A cysteine flanked by glycines sits in a loop of formylmethanofuran dehydrogenase subunit G from Methanosarcinaceae, beside helices that present mostly nonpolar side chains. This surface is the target of a nanobody. All structures here are computed, and every effect on binding is a judgment drawn from how a prediction rates the interface, not a measurement.

Target sequence: MVKADKKNKKIVQSEKCIGCGICYSVCPVNAKLMKKDDFDPETAELAIRIIDGVAIISDDVCIRCGACSKICPVESLTLVELETATA

Starting nanobody: QLQLVESGGGLVQAGGSLRLSCTASGSIIAGGWFRQGPGKEREFVASINVYNGITYYADSVKGRFTISRDNAKNTLYLQMNSLKSEDTAVYYCAAVEQPYEYYYEMHWGKGTRVTVSS

Folding the sequences together gives this model.
Amino acid sequence: MVKADKKNKKIVQSEKCIGCGICYSVCPVNAKLMKKDDFDPETAELAIRIIDGVAIISDDVCIRCGACSKICPVESLTLVELETATA
Amino acid sequence: QLQLVESGGGLVQAGGSLRLSCTASGSIIAGGWFRQGPGKEREFVASINVYNGITYYADSVKGRFTISRDNAKNTLYLQMNSLKSEDTAVYYCAAVEQPYEYYYEMHWGKGTRVTVSS
């Protein structure tokens, strides 16, 4: 079910990011991992990490739900549709 | 609807300290502080993840401000030390409520004024 909506979509990061970490906290993939008894923030397969003050999205782990883009206070993250290869 | 109540603002001399508090009426997953100085756009100050306590700070306040939480009281704190005149602003608490069925919304307090005099 989770990957049924993974089509030609991607979360993209702009230069506006301020490093506030709210996207890290709202990401449903991250939230699920943080509930595990063995959660380790350095080794867990998080979809969003804050690295050097910038949010970094792991495409392989991200479910493309758009929660982070919706909540971002500076609108740095956007859920975009990718062009198909026919173009 | 989630309510955020800020307190602790006031007038303080440069070099002084203040502690801001923000109490939420319900469970939050993340929160923080933003500020708006005279004639400026609102800027990020600090944030904290409620589950793991990881914090983030704007460069302008690193080493001087500390954000913390008391999960039992649904309260965030901002300890502001070594205050400067450029810290003068209205400070807004912001938080994201524990979502139900992926409904995310950012809530904002009404703000508390901090004035740093020299």
């Amino acid at each position: 079910m989770v990957k049924a909506d993974k089509k030609n979509k991607k979360i993209v990061q702009s230069e506006k990011c301020i490093g506030c970490g709210i996207c890290y906290s709202v990401c449903p993939v991250n939230a699920k991992l943080m509930k595990k008894d063995d959660f380790d923030p350095e080794t867990a397969e998080l979809a969003i990490r804050i690295i050097d003050g910038v949010a970094i999205i792991s495409d392989d782990v991200c479910i493309r739900c758009g929660a982070c883009s919706k909540i971002c206070p500076v609108e740095s993250l956007t859920l975009v549709e990718l062009e198909t290869a026919t173009a | 609807q989630l309510q955020l109540v800020e307190s602790g603002g006031g007038l303080v001399q440069a070099g002084g300290s203040l502690r801001l508090s923000c109490t939420a009426s319900g469970s939050i997953i993340a929160g923080g502080w933003f500020r708006q100085g005279p004639g400026k756009e609102r800027e990020f100050v600090a944030s904290i993840n409620v589950y793991n306590g990881i914090t983030y700070y704007a460069d302008s306040v690193k080493g001087r401000f500390t954000i913390s939480r008391d999960n039992a009281k649904n309260t965030l704190y901002l300890q502001m030390n070594s205050l400067k005149s450029e810290d003068t602003a209205v400070y807004y608490c912001a938080a994201v409520e524990q979502p139900y069925e992926y409904y995310y919304e950012m809530h904002w307090g009404k703000g508390t004024r901090v004035t740093v005099s020299s």

Residues are numbered sequentially along each chain, not by an antibody scheme. Each mutant is compared with its parent, the best design so far.

## Mutant 1: positions 54 and 96

I54L+V96L ranks far lower than the starting design and is dropped. In the parent, binder Ile54 only grazes target Tyr24 and Pro41, while Val96 rests against target Val26 and Ile71. The mutant cannot be placed reliably on the target. A longer side chain at 96 may crowd the interface, but neither mutation is tested alone.

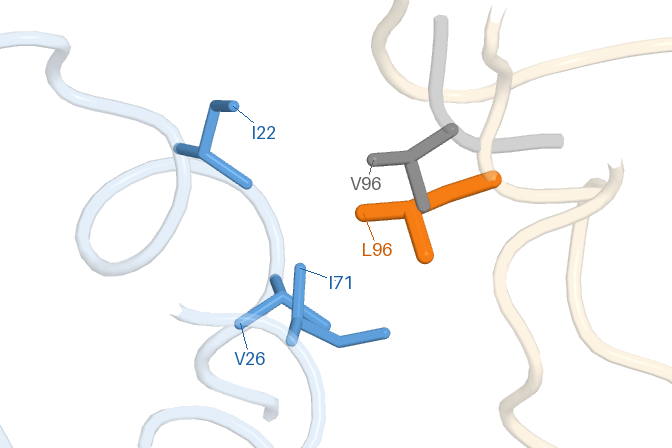
V96L near target Ile22, Val26 and Ile71, with the old side chain gray, the new one orange and target residues blue. The close-ups each come from a single predicted structure, whose polar contacts are dashed; the discussion ignores those that don't recur across predictions.

## Mutant 2: positions 47, 56 and 102

S47G+Y56R+Y102R brings a large predicted loss, so the parent stays. Binder Ser47 normally hydrogen-bonds to the backbone of target Cys20, Tyr56 covers target Cys20, Gly21 and Ile50, and Tyr102 meets target Pro28. No dependable binding mode emerges, perhaps because glycine lacks the hydroxyl and the arginines bring charge to nonpolar surfaces.

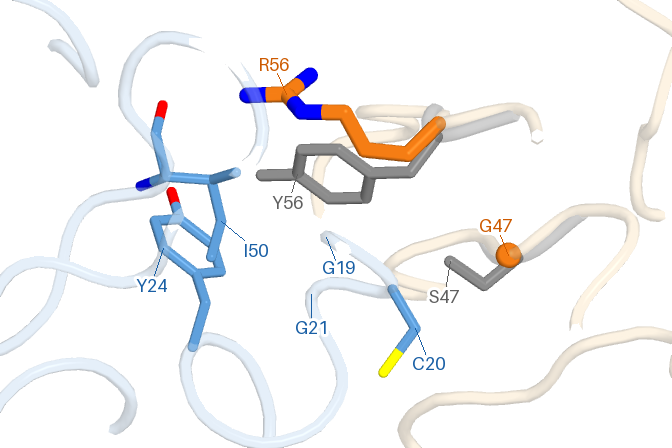
Y56R and S47G, laid onto the parent's pose, near target Cys20, Gly21 and Ile50.

## Mutant 3: position 52

N52V is predicted to boost binding and becomes the parent. Binder Asn52 gives up a hydrogen bond to target Tyr24, and valine settles against target Met34 and Phe39. Covering these hydrophobic side chains is plausibly worth more than a bond that water could also supply. Elsewhere, binder Asn49 gains packing with target Ser25, and Met106 loses touch with target Ile71.

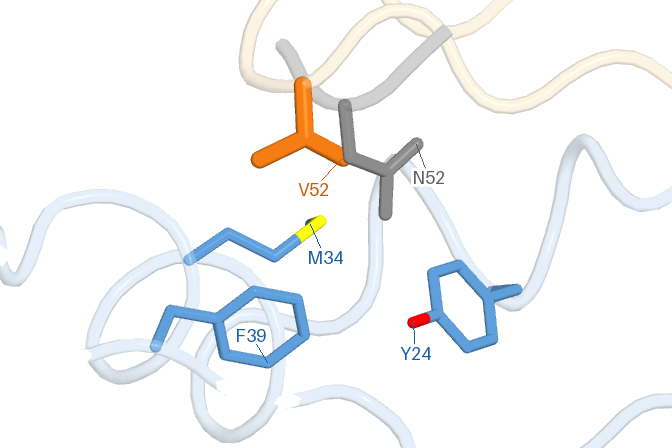
N52V with target Tyr24, Met34 and Phe39.

## Mutant 4: positions 30, 54 and 106

The calculation favors A30Y+I54V+M106L, and all three mutations are carried forward. Binder Ala30, in the first antigen-binding loop, scarcely reaches target Ser25. Tyrosine spreads across target Cys20, Gly21, Ile22 and Ser25 and hydrogen-bonds to the Cys20 backbone.

Binder Val54 keeps target Tyr24 and adds Pro41, while Leu106 keeps target Ile22 and Pro73 and recovers Ile71. Binder Phe34 shifts from target Ile22 and Pro73 to Cys20. The tyrosine makes the most conspicuous change, but this mutant cannot apportion the credit.

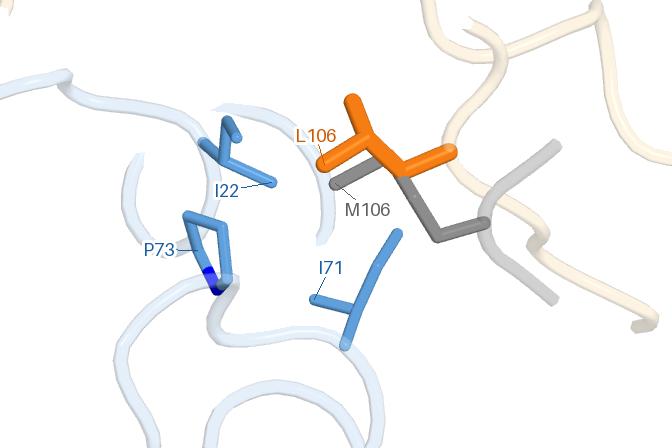
M106L with target Ile22, Ile71 and Pro73.

## Mutant 5: position 52

V52Y is expected to be a weaker binder, so valine stays. The tyrosine retains contact with target Met34 and Phe39, reaches Lys35 and hydrogen-bonds to its backbone. These added contacts do not explain the loss, though the site may suit a compact side chain better.

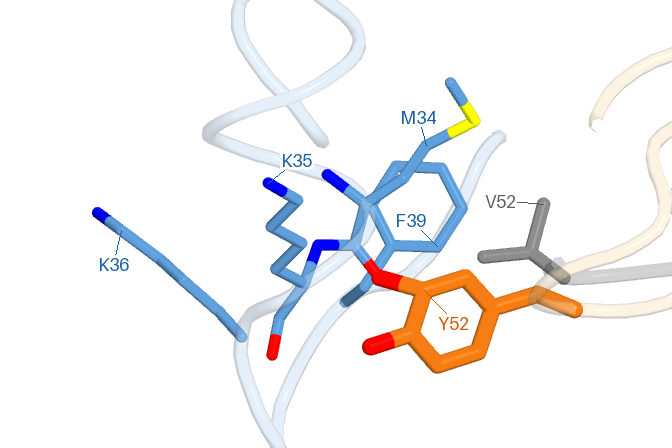
V52Y with target Met34, Lys35, Lys36 and Phe39.

## Mutant 6: positions 30, 51 and 104

Y30L+Y51W+Y104L ranks lower and is set aside. Binder Leu30 still touches target Ile22 and Ser25, but loses Cys20, Gly21 and the backbone hydrogen bond. Binder Trp51 adds target Ala31 to Met34 and Lys35, and Leu104 adds target Ala67 to Val26. The extra packing may be too little to offset what position 30 gives up.

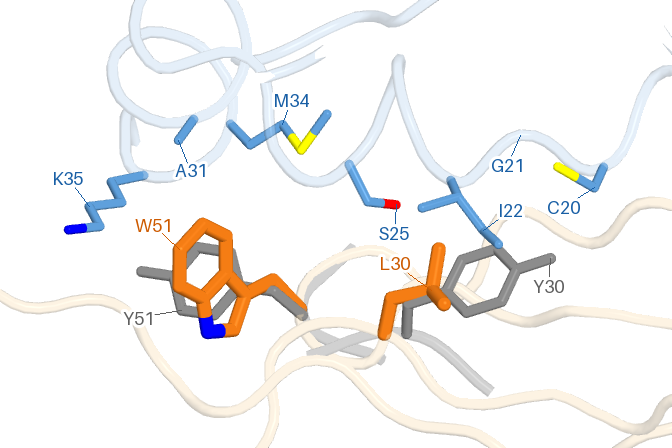
Y30L and Y51W with target Cys20, Ile22, Ser25, Ala31, Met34 and Lys35.

## Mutant 7: positions 30 and 54

Y30A+V54P is predicted to diminish binding and is not kept. Alanine gives up the tyrosine's hold on the target's Cys20 loop and merely brushes Ser25. Binder Pro54 keeps target Tyr24 but loses Pro41. Either mutation could be responsible.

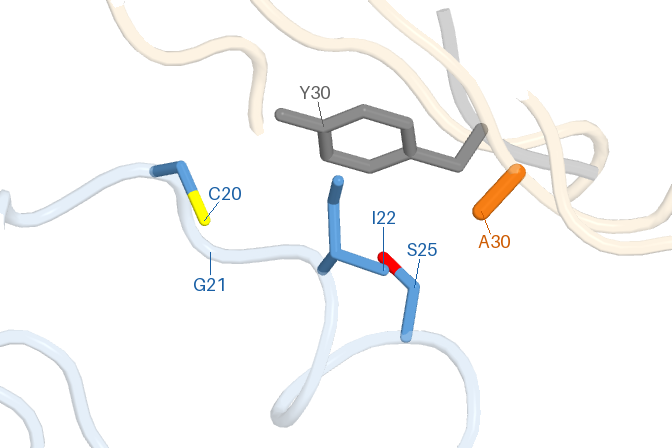
Y30A with target Cys20, Gly21, Ile22 and Ser25.

## Mutant 8: positions 30 and 47

The calculation strongly disfavors Y30F+S47R, leaving the parent in place. Without the hydroxyl, binder Phe30 loses both its hydrogen bond and its packing with target Cys20. Binder Arg47 preserves serine's backbone bond and adds packing against target Cys20 and Gly21. Its bulk may displace neighbors, since binder Asn49 loses its bond to target Ser25, and both Asn49 and Val52 leave target Met34.

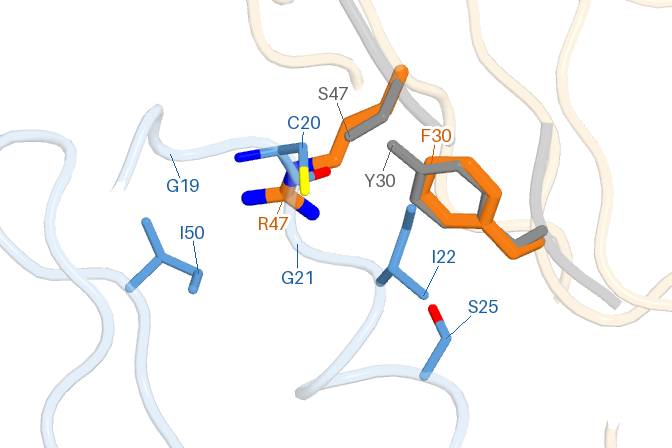
Y30F and S47R with target Cys20, Gly21, Ile22 and Ser25.

## Mutant 9: position 30

Y30A alone gives a predicted loss, so tyrosine is retained. The hydrogen bond and the packing along target Cys20 to Ile22 disappear, leaving faint contact with Ser25. Binder Asn49 and Val54 also lose target Met34 and Tyr24, respectively. This reversal isolates the value of binder Tyr30, probably because its ring covers the loop while its hydroxyl reaches the backbone.

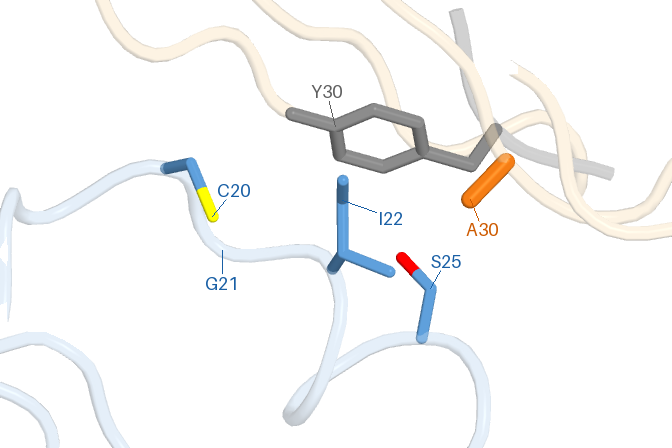
Y30A beside target Cys20, Gly21, Ile22 and Ser25.

## Mutant 10: positions 29, 56 and 104

I29V+Y56N+Y104R ranks about level with the parent, which is kept. Binder position 29 is marginal with either side chain. Binder Asn56 holds target Ile50 but loses Tyr24, and Arg104 trades packing against target Val26 for a glancing contact with Ile71. The lost contacts may matter little here, or opposing effects may cancel.

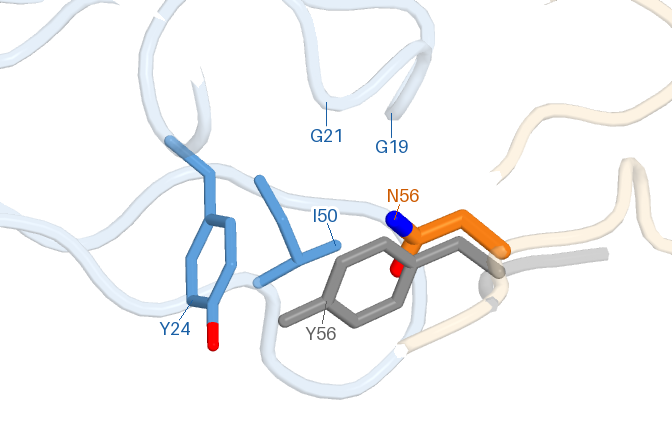
Y56N with target Gly19, Gly21, Tyr24 and Ile50.

## Mutant 11: positions 49 and 106

N49Q+L106D is expected to be a much weaker binder and is discarded. The longer Gln49 touches target Tyr24 and Met34 but loses the hydrogen bond to Ser25. Binder Asp106 keeps target Ile71 while abandoning Ile22 and Pro73. A carboxylate is costly to strip of water beside nonpolar groups, so both mutations plausibly contribute.

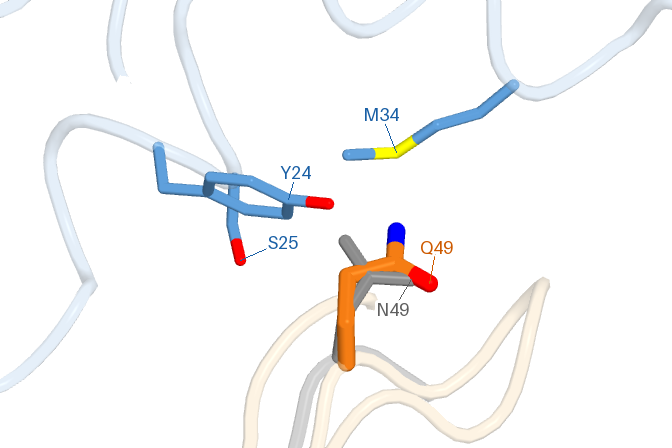
N49Q with target Tyr24, Ser25 and Met34.

## Mutant 12: positions 51 and 56

Y51G+Y56F yields a predicted gain and becomes the parent. Binder Tyr51 lies against target Met34 and Lys35, whereas glycine makes no lasting contact, so that ring appears dispensable. Binder Phe56 keeps target Tyr24 and Ile50 and adds Gly21. Removing the hydroxyl may let the ring seat more closely, although glycine's backbone freedom could also help.

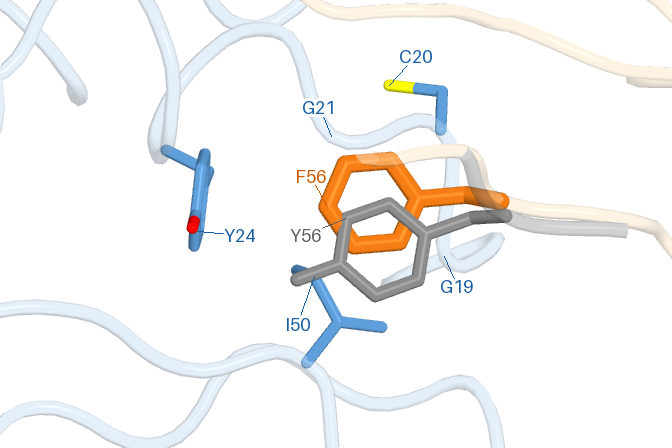
Y56F with target Gly21, Tyr24 and Ile50.

## Mutant 13: position 56

F56N ranks lower, and phenylalanine stays. Asparagine reaches target Ile50 but leaves Gly21 and Tyr24. Because asparagine replaces tyrosine without net cost in mutant 10, albeit alongside other mutations, the advantage seems specific to phenylalanine's nonpolar ring.

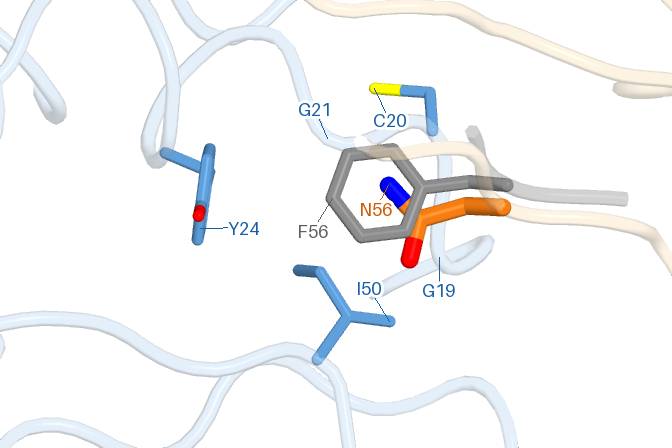
F56N with target Gly21, Tyr24 and Ile50.

## Mutant 14: position 104

Y104P leaves predicted binding essentially unchanged and is not adopted. In the binder's third antigen-binding loop, proline forfeits a hydrogen bond to the backbone of target Val26, keeps packing against Val26 and Ala67, and adds Ile71. Neighbors may compensate: binder Tyr100 now bonds to that backbone, Val96 meets target Val26, and Tyr103 reaches target Lys70.

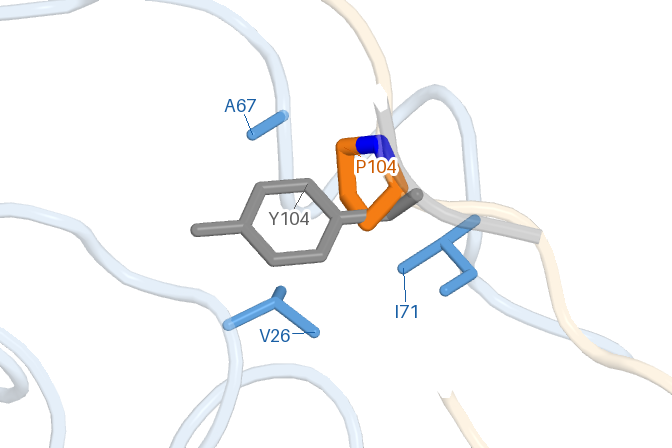
Y104P with target Val26, Ala67 and Ile71.

## Mutant 15: positions 56 and 96

F56Y+V96I is disfavored by the calculation and dropped. Binder Tyr56 keeps target Gly21 and Ile50 but loses Tyr24, and position 96 switches from target Ile71 to Ile22. Each mutation slightly enlarges a side chain, and either might disturb a close fit.

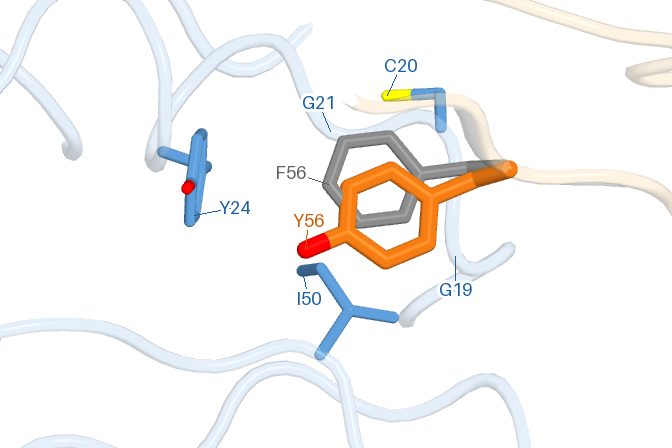
F56Y with target Gly21, Tyr24 and Ile50.

## Mutant 16: positions 54 and 56

V54I+F56Y is predicted to diminish binding, so the parent stands. Binder Ile54 adds target Phe39 to Tyr24 and Pro41, while Tyr56 again loses target Tyr24. The recurrence points toward the hydroxyl at 56 as a liability, though F56Y is not tested alone.

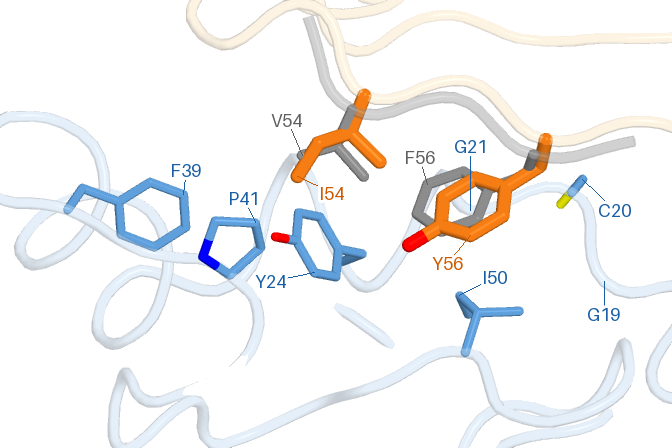
F56Y and V54I with target Gly21, Tyr24, Phe39, Pro41 and Ile50.

## Mutant 17: positions 29, 47 and 56

I29H+S47Y+F56V ranks far lower and is rejected. In the parent, binder Ile29 only skims target Ser25 and Val26, Ser47 bonds to the target's Cys20 backbone, and Phe56 covers target Gly21, Tyr24 and Ile50. The mutant's placement is too uncertain to assign contacts. Tyrosine at 47 may be too bulky, and valine at 56 too short to replace the ring.

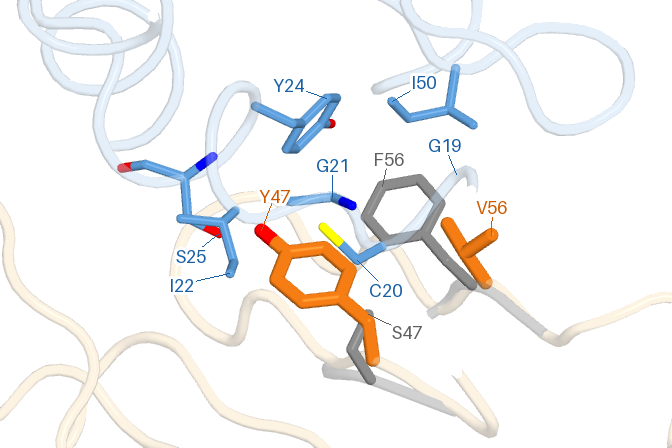
F56V and S47Y, laid onto the parent's pose, near target Cys20, Gly21, Tyr24 and Ile50.

## The resulting design

The best design is mutant 12, which carries A30Y+Y51G+N52V+I54V+Y56F+M106L. It ranks far higher than the start, and its interface is predicted with moderate confidence.

Final nanobody: QLQLVESGGGLVQAGGSLRLSCTASGSIIYGGWFRQGPGKEREFVASINVGVGVTFYADSVKGRFTISRDNAKNTLYLQMNSLKSEDTAVYYCAAVEQPYEYYYELHWGKGTRVTVSS

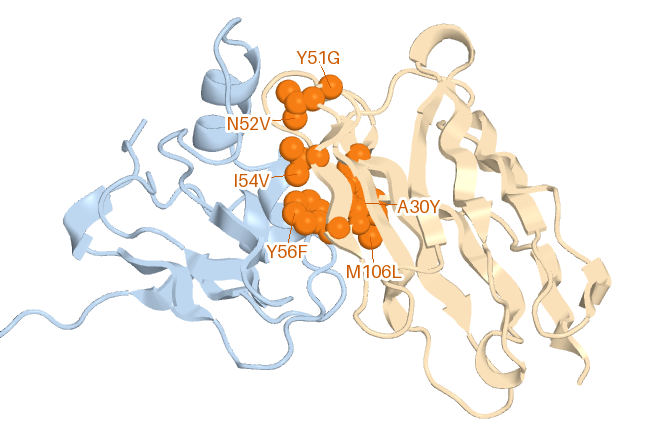
The final complex, with the target pale blue, the binder pale orange and side chains that differ from the start as orange spheres.

The predictions favor a binder that hydrogen-bonds to the backbone of target Cys20 and surrounds it with fitted nonpolar packing. Binder Tyr30 and the small Ser47 supply those bonds, Phe44 covers target Ile18 to Cys20, and Asn49 bonds to target Ser25. Around them, the favored binder has phenylalanine at 56 against target Gly21, Tyr24 and Ile50, and a compact valine at 52 against target Met34 and Phe39. Valines at 54 and 96 and leucine at 106 complete the packing, while positions 51 and 104 appear more forgiving.

The calculation disfavors shrinking binder Tyr30 to alanine, enlarging Val52 to tyrosine or replacing Phe56 with asparagine. On the less direct evidence of combined mutations, it also argues against replacing Ser47, lengthening residue 49 or 96, and placing a charge at 106, which faces the target's nonpolar Ile22, Ile71 and Pro73.